User: How does this starting nanobody sit on its target, the SUMO protein smt3 from Cladophialophora?

Target: MDDTPAHPDGEGAQQGDVTSRRISIVVKDGHNEVHFKVKGTTKLAKVMDRFCESQGKNPATVRFGIDGERIRPDQTPDDLDMEDGDIIEMTEEQIGGCEQ

Nanobody: QVQLVESGGGLVQAGGSLRLSCAASGSVSKILAAGWYRQAPGKQREVVATSYGNGNTDYADSVKGRFTISRDNDKNTVDLQMNNLKPEDTADYYCRALIQIGRYPMDEYWGQGTQVTVSS

Predicted complex (target, then binder):
Amino acid sequence: MDDTPAHPDGEGAQQGDVTSRRISIVVKDGHNEVHFKVKGTTKLAKVMDRFCESQGKNPATVRFGIDGERIRPDQTPDDLDMEDGDIIEMTEEQIGGCEQ
Amino acid sequence: QVQLVESGGGLVQAGGSLRLSCAASGSVSKILAAGWYRQAPGKQREVVATSYGNGNTDYADSVKGRFTISRDNDKNTVDLQMNNLKPEDTADYYCRALIQIGRYPMDEYWGQGTQVTVSS
């Protein structure tokens, strides 16, 4: 076993779309975790809609947040400075019993 | 290495029926949600039917009452029964599924498409 510095073949440097930042996001609803891999430029609406579809949730009845701050569907991971492994929490939306 | 493989397309006369089937192959833990889309020449791809994770379904207005989506989670298949077909239903039909394999990120998969032609 050598402890030689591994610059080239151990780093995973590959040709590809290195200009496209991709991150892994976890969405939780308290019982389930679903993992997503998205570009930093992907609108989070895509993640929210797919999570709702995967769990059979009505998008109008839930909200998504990071550290207690609500996420808007038009925001992107880049807008929120999200990093690999960041967690989005989904909770039921219930405000005063008013429905729109 | 998940692949969605459609079958059941073909040429049918107006008023006839076809059953499209979509089978997920490979190491599939579960199809979480699935749907059928179609694209006619020169048009954008449009949703035809969706089977949500909780088992609810939704249909495009143009196919309600004629098309039925169904899933078999044991066989990892998603089928579209198409009855009373009209020339306007002529399109390439695509299966789409949200699939999670073990603990890998959930991802969207598309089939290669199957052509449906409805002659008058």

Advisor: The structures here are computed rather than measured, as is every verdict on binding. Numbering runs sequentially along each chain, not by an antibody scheme.

The nanobody covers a target helix bearing R50, E53 and S54, and a strand running from E33 to F36. Binder residues A33, Y52 and L98 surround target E53, which forms a salt bridge with binder R96 and a backbone hydrogen bond with binder G53. In CDR3, E108 pairs with target R50, and M106 hydrogen-bonds to the backbone of target H35.

User: Does Y52F leave the target bound more firmly?

Advisor: No, less firmly, by prediction. Y52 in CDR2 rests against target E53, and with phenylalanine the complex cannot be placed reliably. Only the hydroxyl is removed, which suggests that this polar group matters beside the acid.

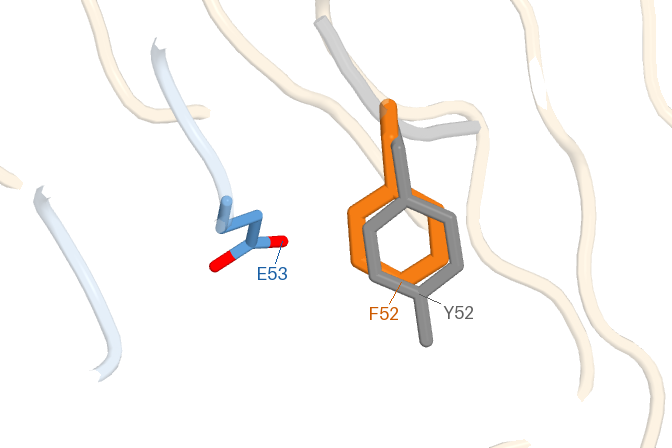
Y52F is overlaid on the parent's pose near target E53, with the old side chain gray, the new one orange and target residues blue. Throughout, dashed lines are the polar contacts of just the one model drawn; the description keeps to bonds found in a majority of the models.

User: Is A33E a weaker or stronger partner?

Advisor: Much weaker, the prediction says. The small A33 in CDR1 lies against target E53, and the variant has no dependable pose. Glutamate probably both crowds that acid and repels it.

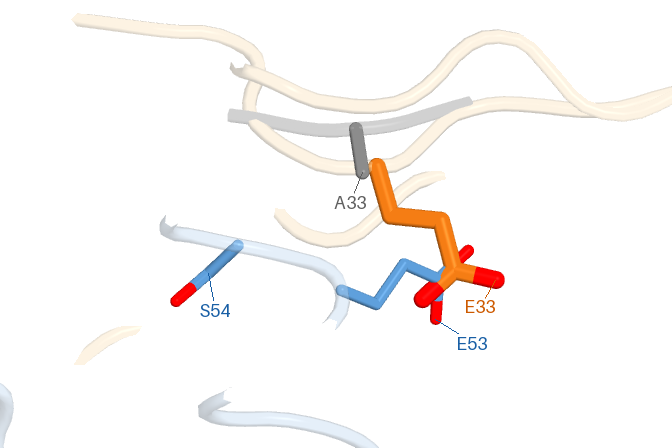
A33E is overlaid on the parent's pose beside target E53 and S54.

User: How does binding shift, if at all, with Y52D and E108W?

Advisor: Predicted binding shifts sharply downward, and the pose becomes uncertain. Aspartate puts a negative charge near target E53, while tryptophan cannot keep E108's salt bridge to target R50. Either could be responsible.

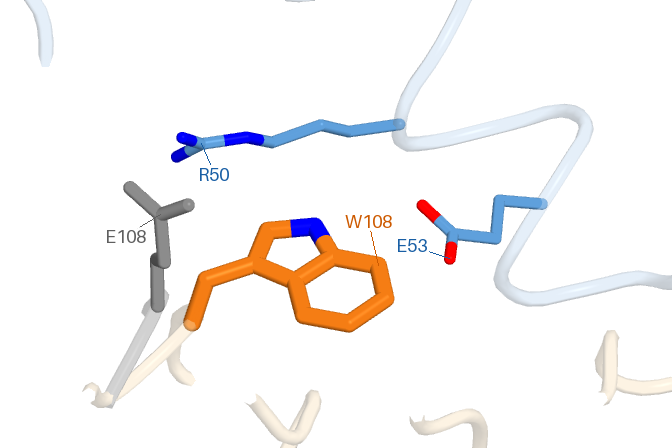
E108W is shown on the parent's pose with target R50 and E53.

User: Do N54L and M106D favour or disfavour binding?

Advisor: They strongly disfavour it in the model, leaving no trustworthy pose. Binder N54 hydrogen-bonds to the backbone of target G56, which a leucine side chain cannot do. M106 nestles against target V34, F36 and R50, a partly greasy patch likely to suit aspartate poorly.

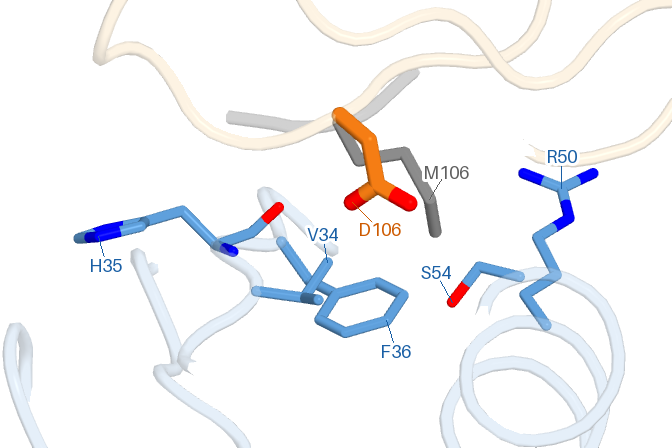
M106D is placed on the parent's pose among target V34, H35, F36, R50 and S54.

User: Is Y52R an improvement over the parent?

Advisor: No, it is a predicted step backward. Arginine might seem a natural partner for target E53, yet tyrosine's contact gives way to an uncertain pose. Taken with Y52F, this suggests the site prefers ring and hydroxyl together.

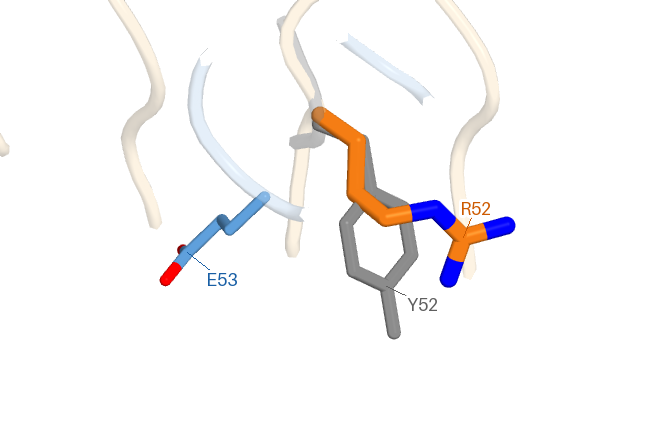
Y52R is shown with target E53.

User: Do G53R and E108W give a firmer hold?

Advisor: No, the expected hold is far looser, with no reliable placement. Binder G53 approaches target E53 backbone to backbone, where a long side chain may not fit. The salt bridge from E108 is also removed, so the blame cannot be assigned.

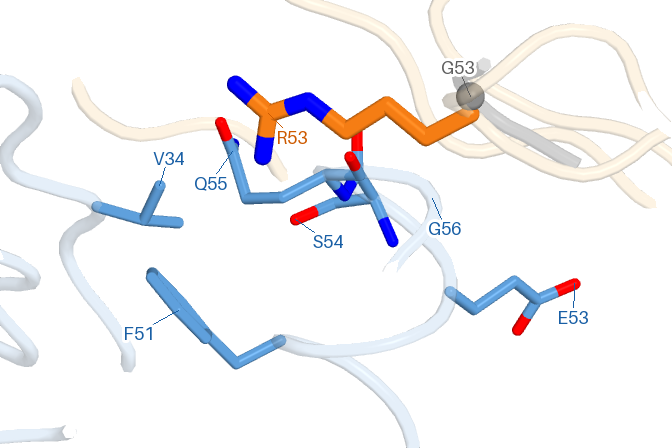
G53R is overlaid on the parent's pose near target E53, S54, Q55 and G56.

User: Does R103N make a weaker or stronger partner?

Advisor: Apparently neither, as computed. Both side chains at this CDR3 position only graze target H35, so the charge seems dispensable. The parent stays.

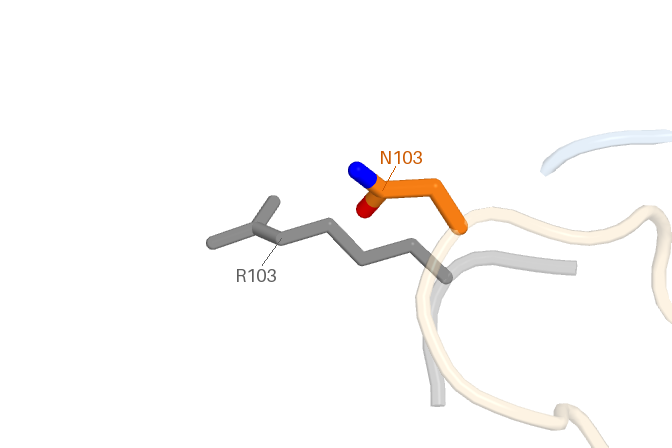
R103N is shown with no target residue close enough to draw.

User: Which way does binding move with R96M and R103K?

Advisor: Downward, as modelled, and the pose is in doubt. Methionine gives up R96's salt bridge with target E53, though it also removes a positive charge near target R50. Since position 103 tolerates asparagine, R96M is the likelier cause.

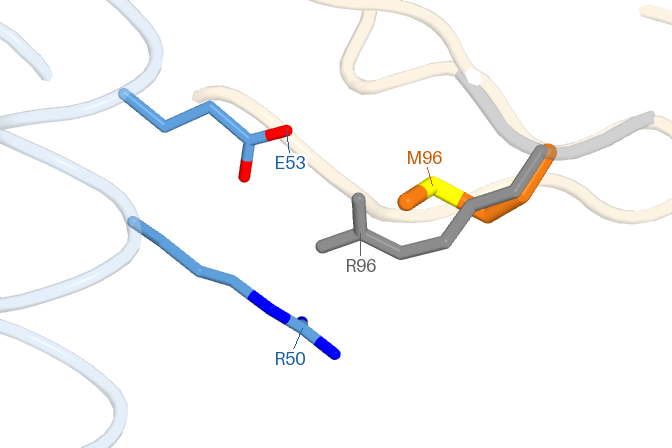
R96M is set on the parent's pose beside target R50 and E53.

User: Does V28I help or hinder binding?

Advisor: It is predicted to do neither. This CDR1 position makes no lasting contact with either side chain. Binder L32 loses its contact with target S54 at no evident cost, and the parent stays.

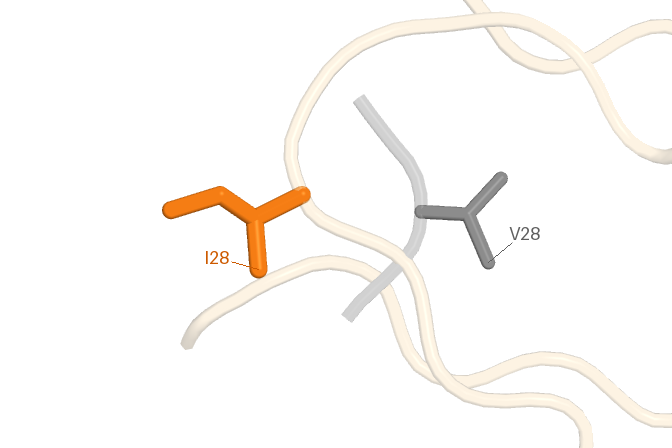
V28I is shown with the old binder laid onto the new pose and no target residue near enough to draw.

User: Do T50V and E108Q improve on the parent?

Advisor: No, they are a computed setback, without a well-defined pose. Binder T50 in CDR2 only brushes target E53, and valine removes its hydroxyl. Glutamine keeps E108's size but loses the charge that pairs with target R50. That may be the greater loss, though it is not isolated.

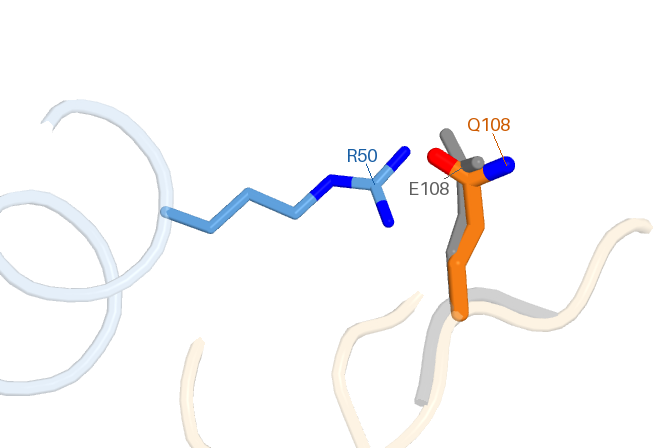
E108Q is overlaid on the parent's pose next to target R50.

User: Is the target held more tightly with R96K and L98I?

Advisor: No, much less tightly in the prediction, and the placement is unreliable. R96 pairs with target E53, while L98 lies against both that residue and target R50. The substitutions preserve charge and greasiness, so exact reach and shape probably matter at one or both positions.

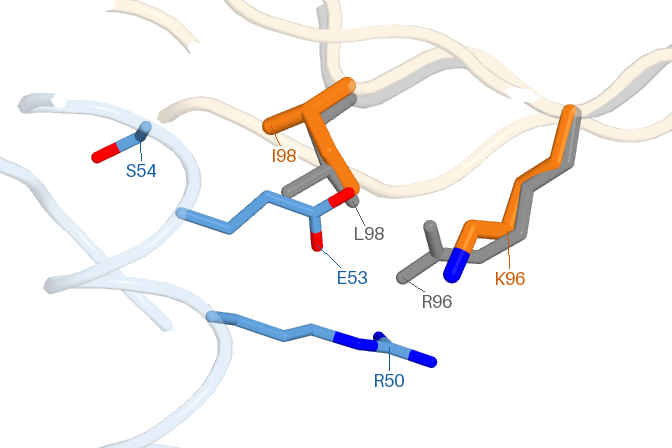
R96K and L98I are shown on the parent's pose with target R50, E53 and S54.

User: Is the variant with Q100L and Y104Q weaker or stronger?

Advisor: Stronger, it appears from the prediction, and it becomes the parent. In CDR3, Q100 lightly touches target E33, V34 and H35, and Y104 grazes target H35. Neither replacement makes a steady contact, so the contacts do not explain the gain.

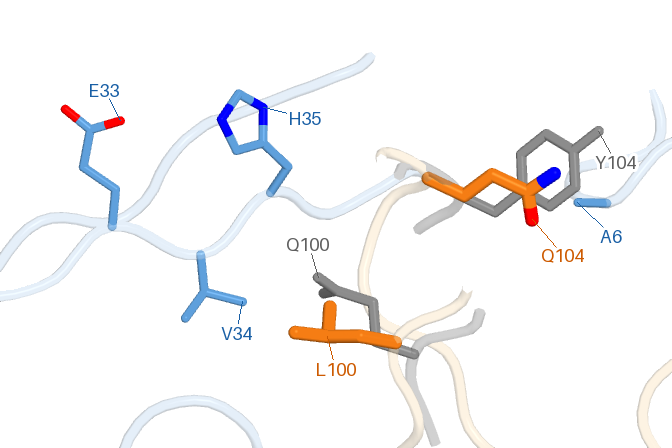
Q100L and Y104Q are shown with target A6, E33, V34 and H35.

User: How does binding shift with N54D?

Advisor: It is expected to shift downward. Aspartate still lies against target G56 but loses the hydrogen bond to its backbone. Asparagine's amide can donate a hydrogen bond and aspartate's carboxylate cannot, which plausibly explains the drop.

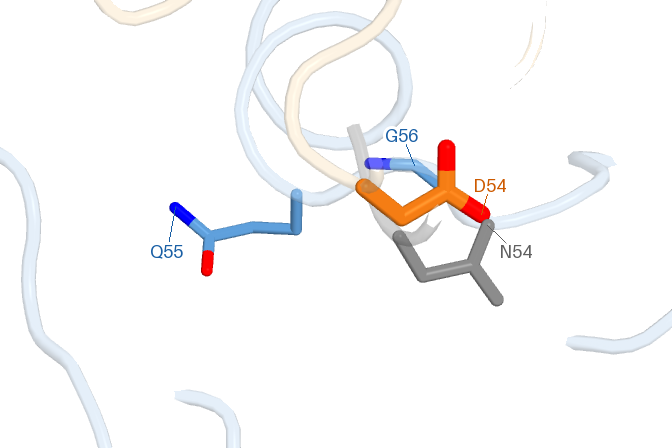
N54D is shown beside target Q55 and G56.

User: Do L32S and P105D favour or disfavour binding?

Advisor: They favour it in the model, and both carry into the new parent. Binder L32 leans on target S54, which serine only skims. P105 lies along target H35, F36 and K37, whereas aspartate just grazes H35.

The pose shifts, however. Binder Q104 now rests on target H35 and hydrogen-bonds to its backbone, and binder D107 gains a salt bridge with target R50 as M106 leaves that residue. Removing proline frees a backbone NH and may let the loop settle along the strand, but neither substitution can be credited alone.

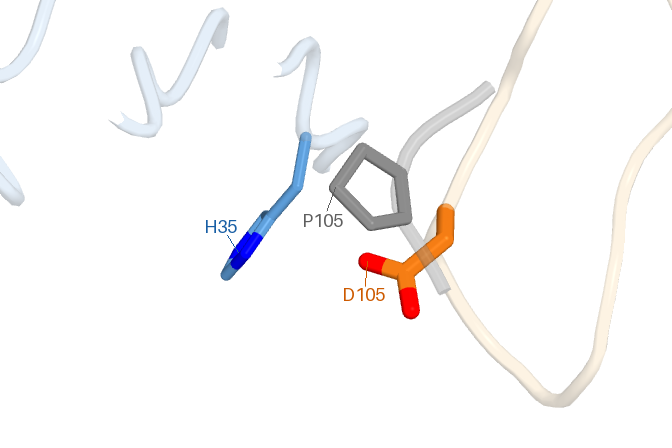
P105D is shown near target H35, with the old binder laid onto the new pose.

User: Is Q104Y an improvement over this parent?

Advisor: Yes, a predicted improvement, and it is kept. Tyrosine gives up a side-chain hydrogen bond to target H35 but retains the backbone one, and lies against both H35 and target E33. This restores the starting residue, whose broad ring seems more useful in the shifted pose.

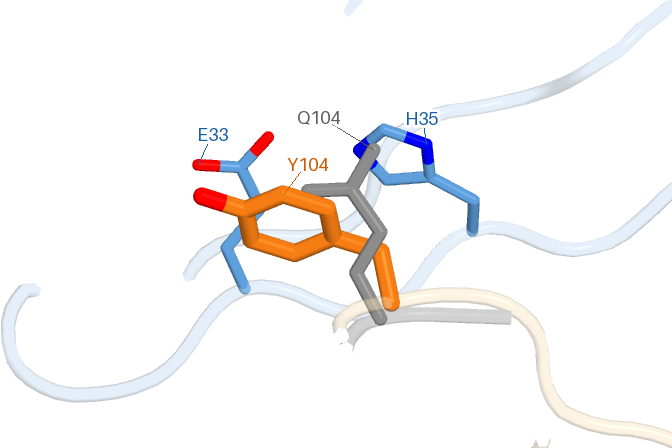
Q104Y is shown with target E33 and H35.

User: Do R96L and D105Y leave the target bound more firmly?

Advisor: No, far less firmly, as computed. Leucine loses the salt bridge to target E53 and only brushes target R50, while position 105 grazes target H35 either way. Binder L98 also loses contact with E53, D107 its salt bridge to R50, and E108 its close fit against R50. R96 may organise this charged cluster, though D105Y could contribute.

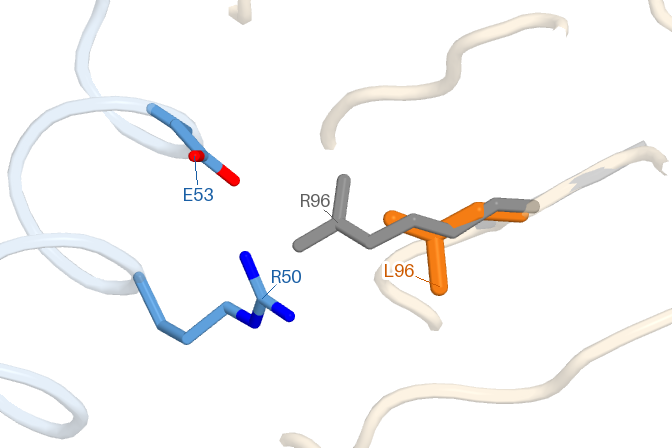
R96L is shown with target R50 and E53.

User: Do Y52H and Y104L make a weaker or stronger partner?

Advisor: Much weaker, by prediction, with no credible pose. Histidine replaces the tyrosine against target E53, and leucine replaces the ring against target E33 and H35. Earlier trials favour tyrosine at each site, so both may contribute.

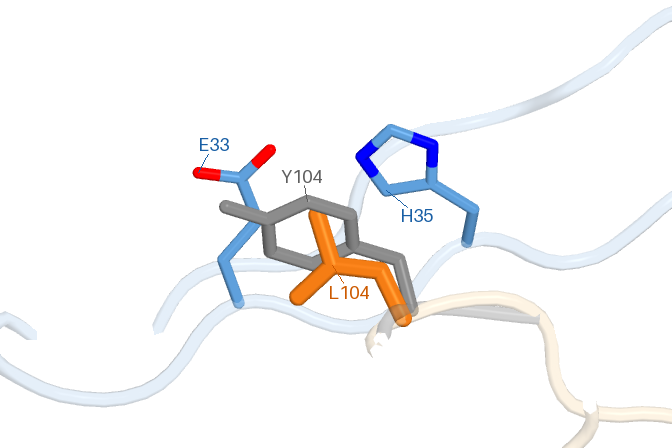
Y104L is shown beside target E33 and H35.

User: Which design comes out best, and what does this target want?

Advisor: The best carries L32S, Q100L and P105D, with tyrosine back at 104. It is predicted to bind far better than the start, and its interface is modelled with confidence.

Final design: QVQLVESGGGLVQAGGSLRLSCAASGSVSKISAAGWYRQAPGKQREVVATSYGNGNTDYADSVKGRFTISRDNDKNTVDLQMNNLKPEDTADYYCRALILIGRYDMDEYWGQGTQVTVSS

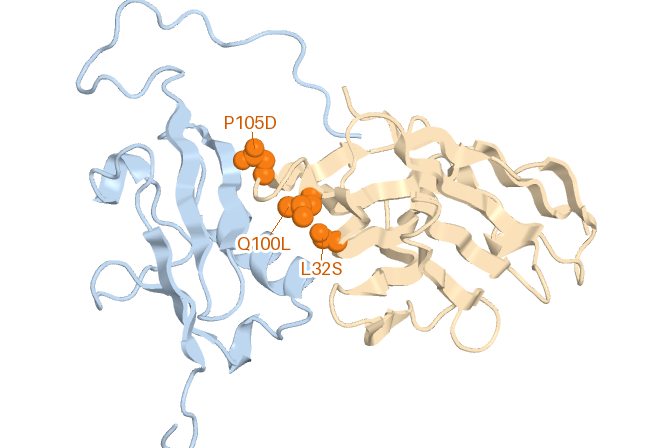
The whole final complex shows the target in pale blue, the binder in pale orange and the side chains that differ from the start as orange spheres.

Around target E53, the predictions favour a small residue at binder position 33, tyrosine at 52, glycine at 53, arginine at 96 and leucine at 98. They favour an amide at binder 54 for the backbone of target G56, and acids at 107 and 108 for target R50.

Along the target strand, they favour a CDR3 whose backbone pairs with H35 through positions 104 and 106. Tyrosine at 104 covers target E33 and H35, and methionine at 106 meets target V34, F36 and S54. Support for binder positions 53, 96, 98, 106 and 108 comes only from contacts and paired substitutions, while 28 and 103 tolerate the changes tried.

The predictions argue against crowding target E53 or putting an acid beside it, replacing binder Y52, removing the hydrogen-bond donor at binder 54, and stripping the charges that pair with the target's helix.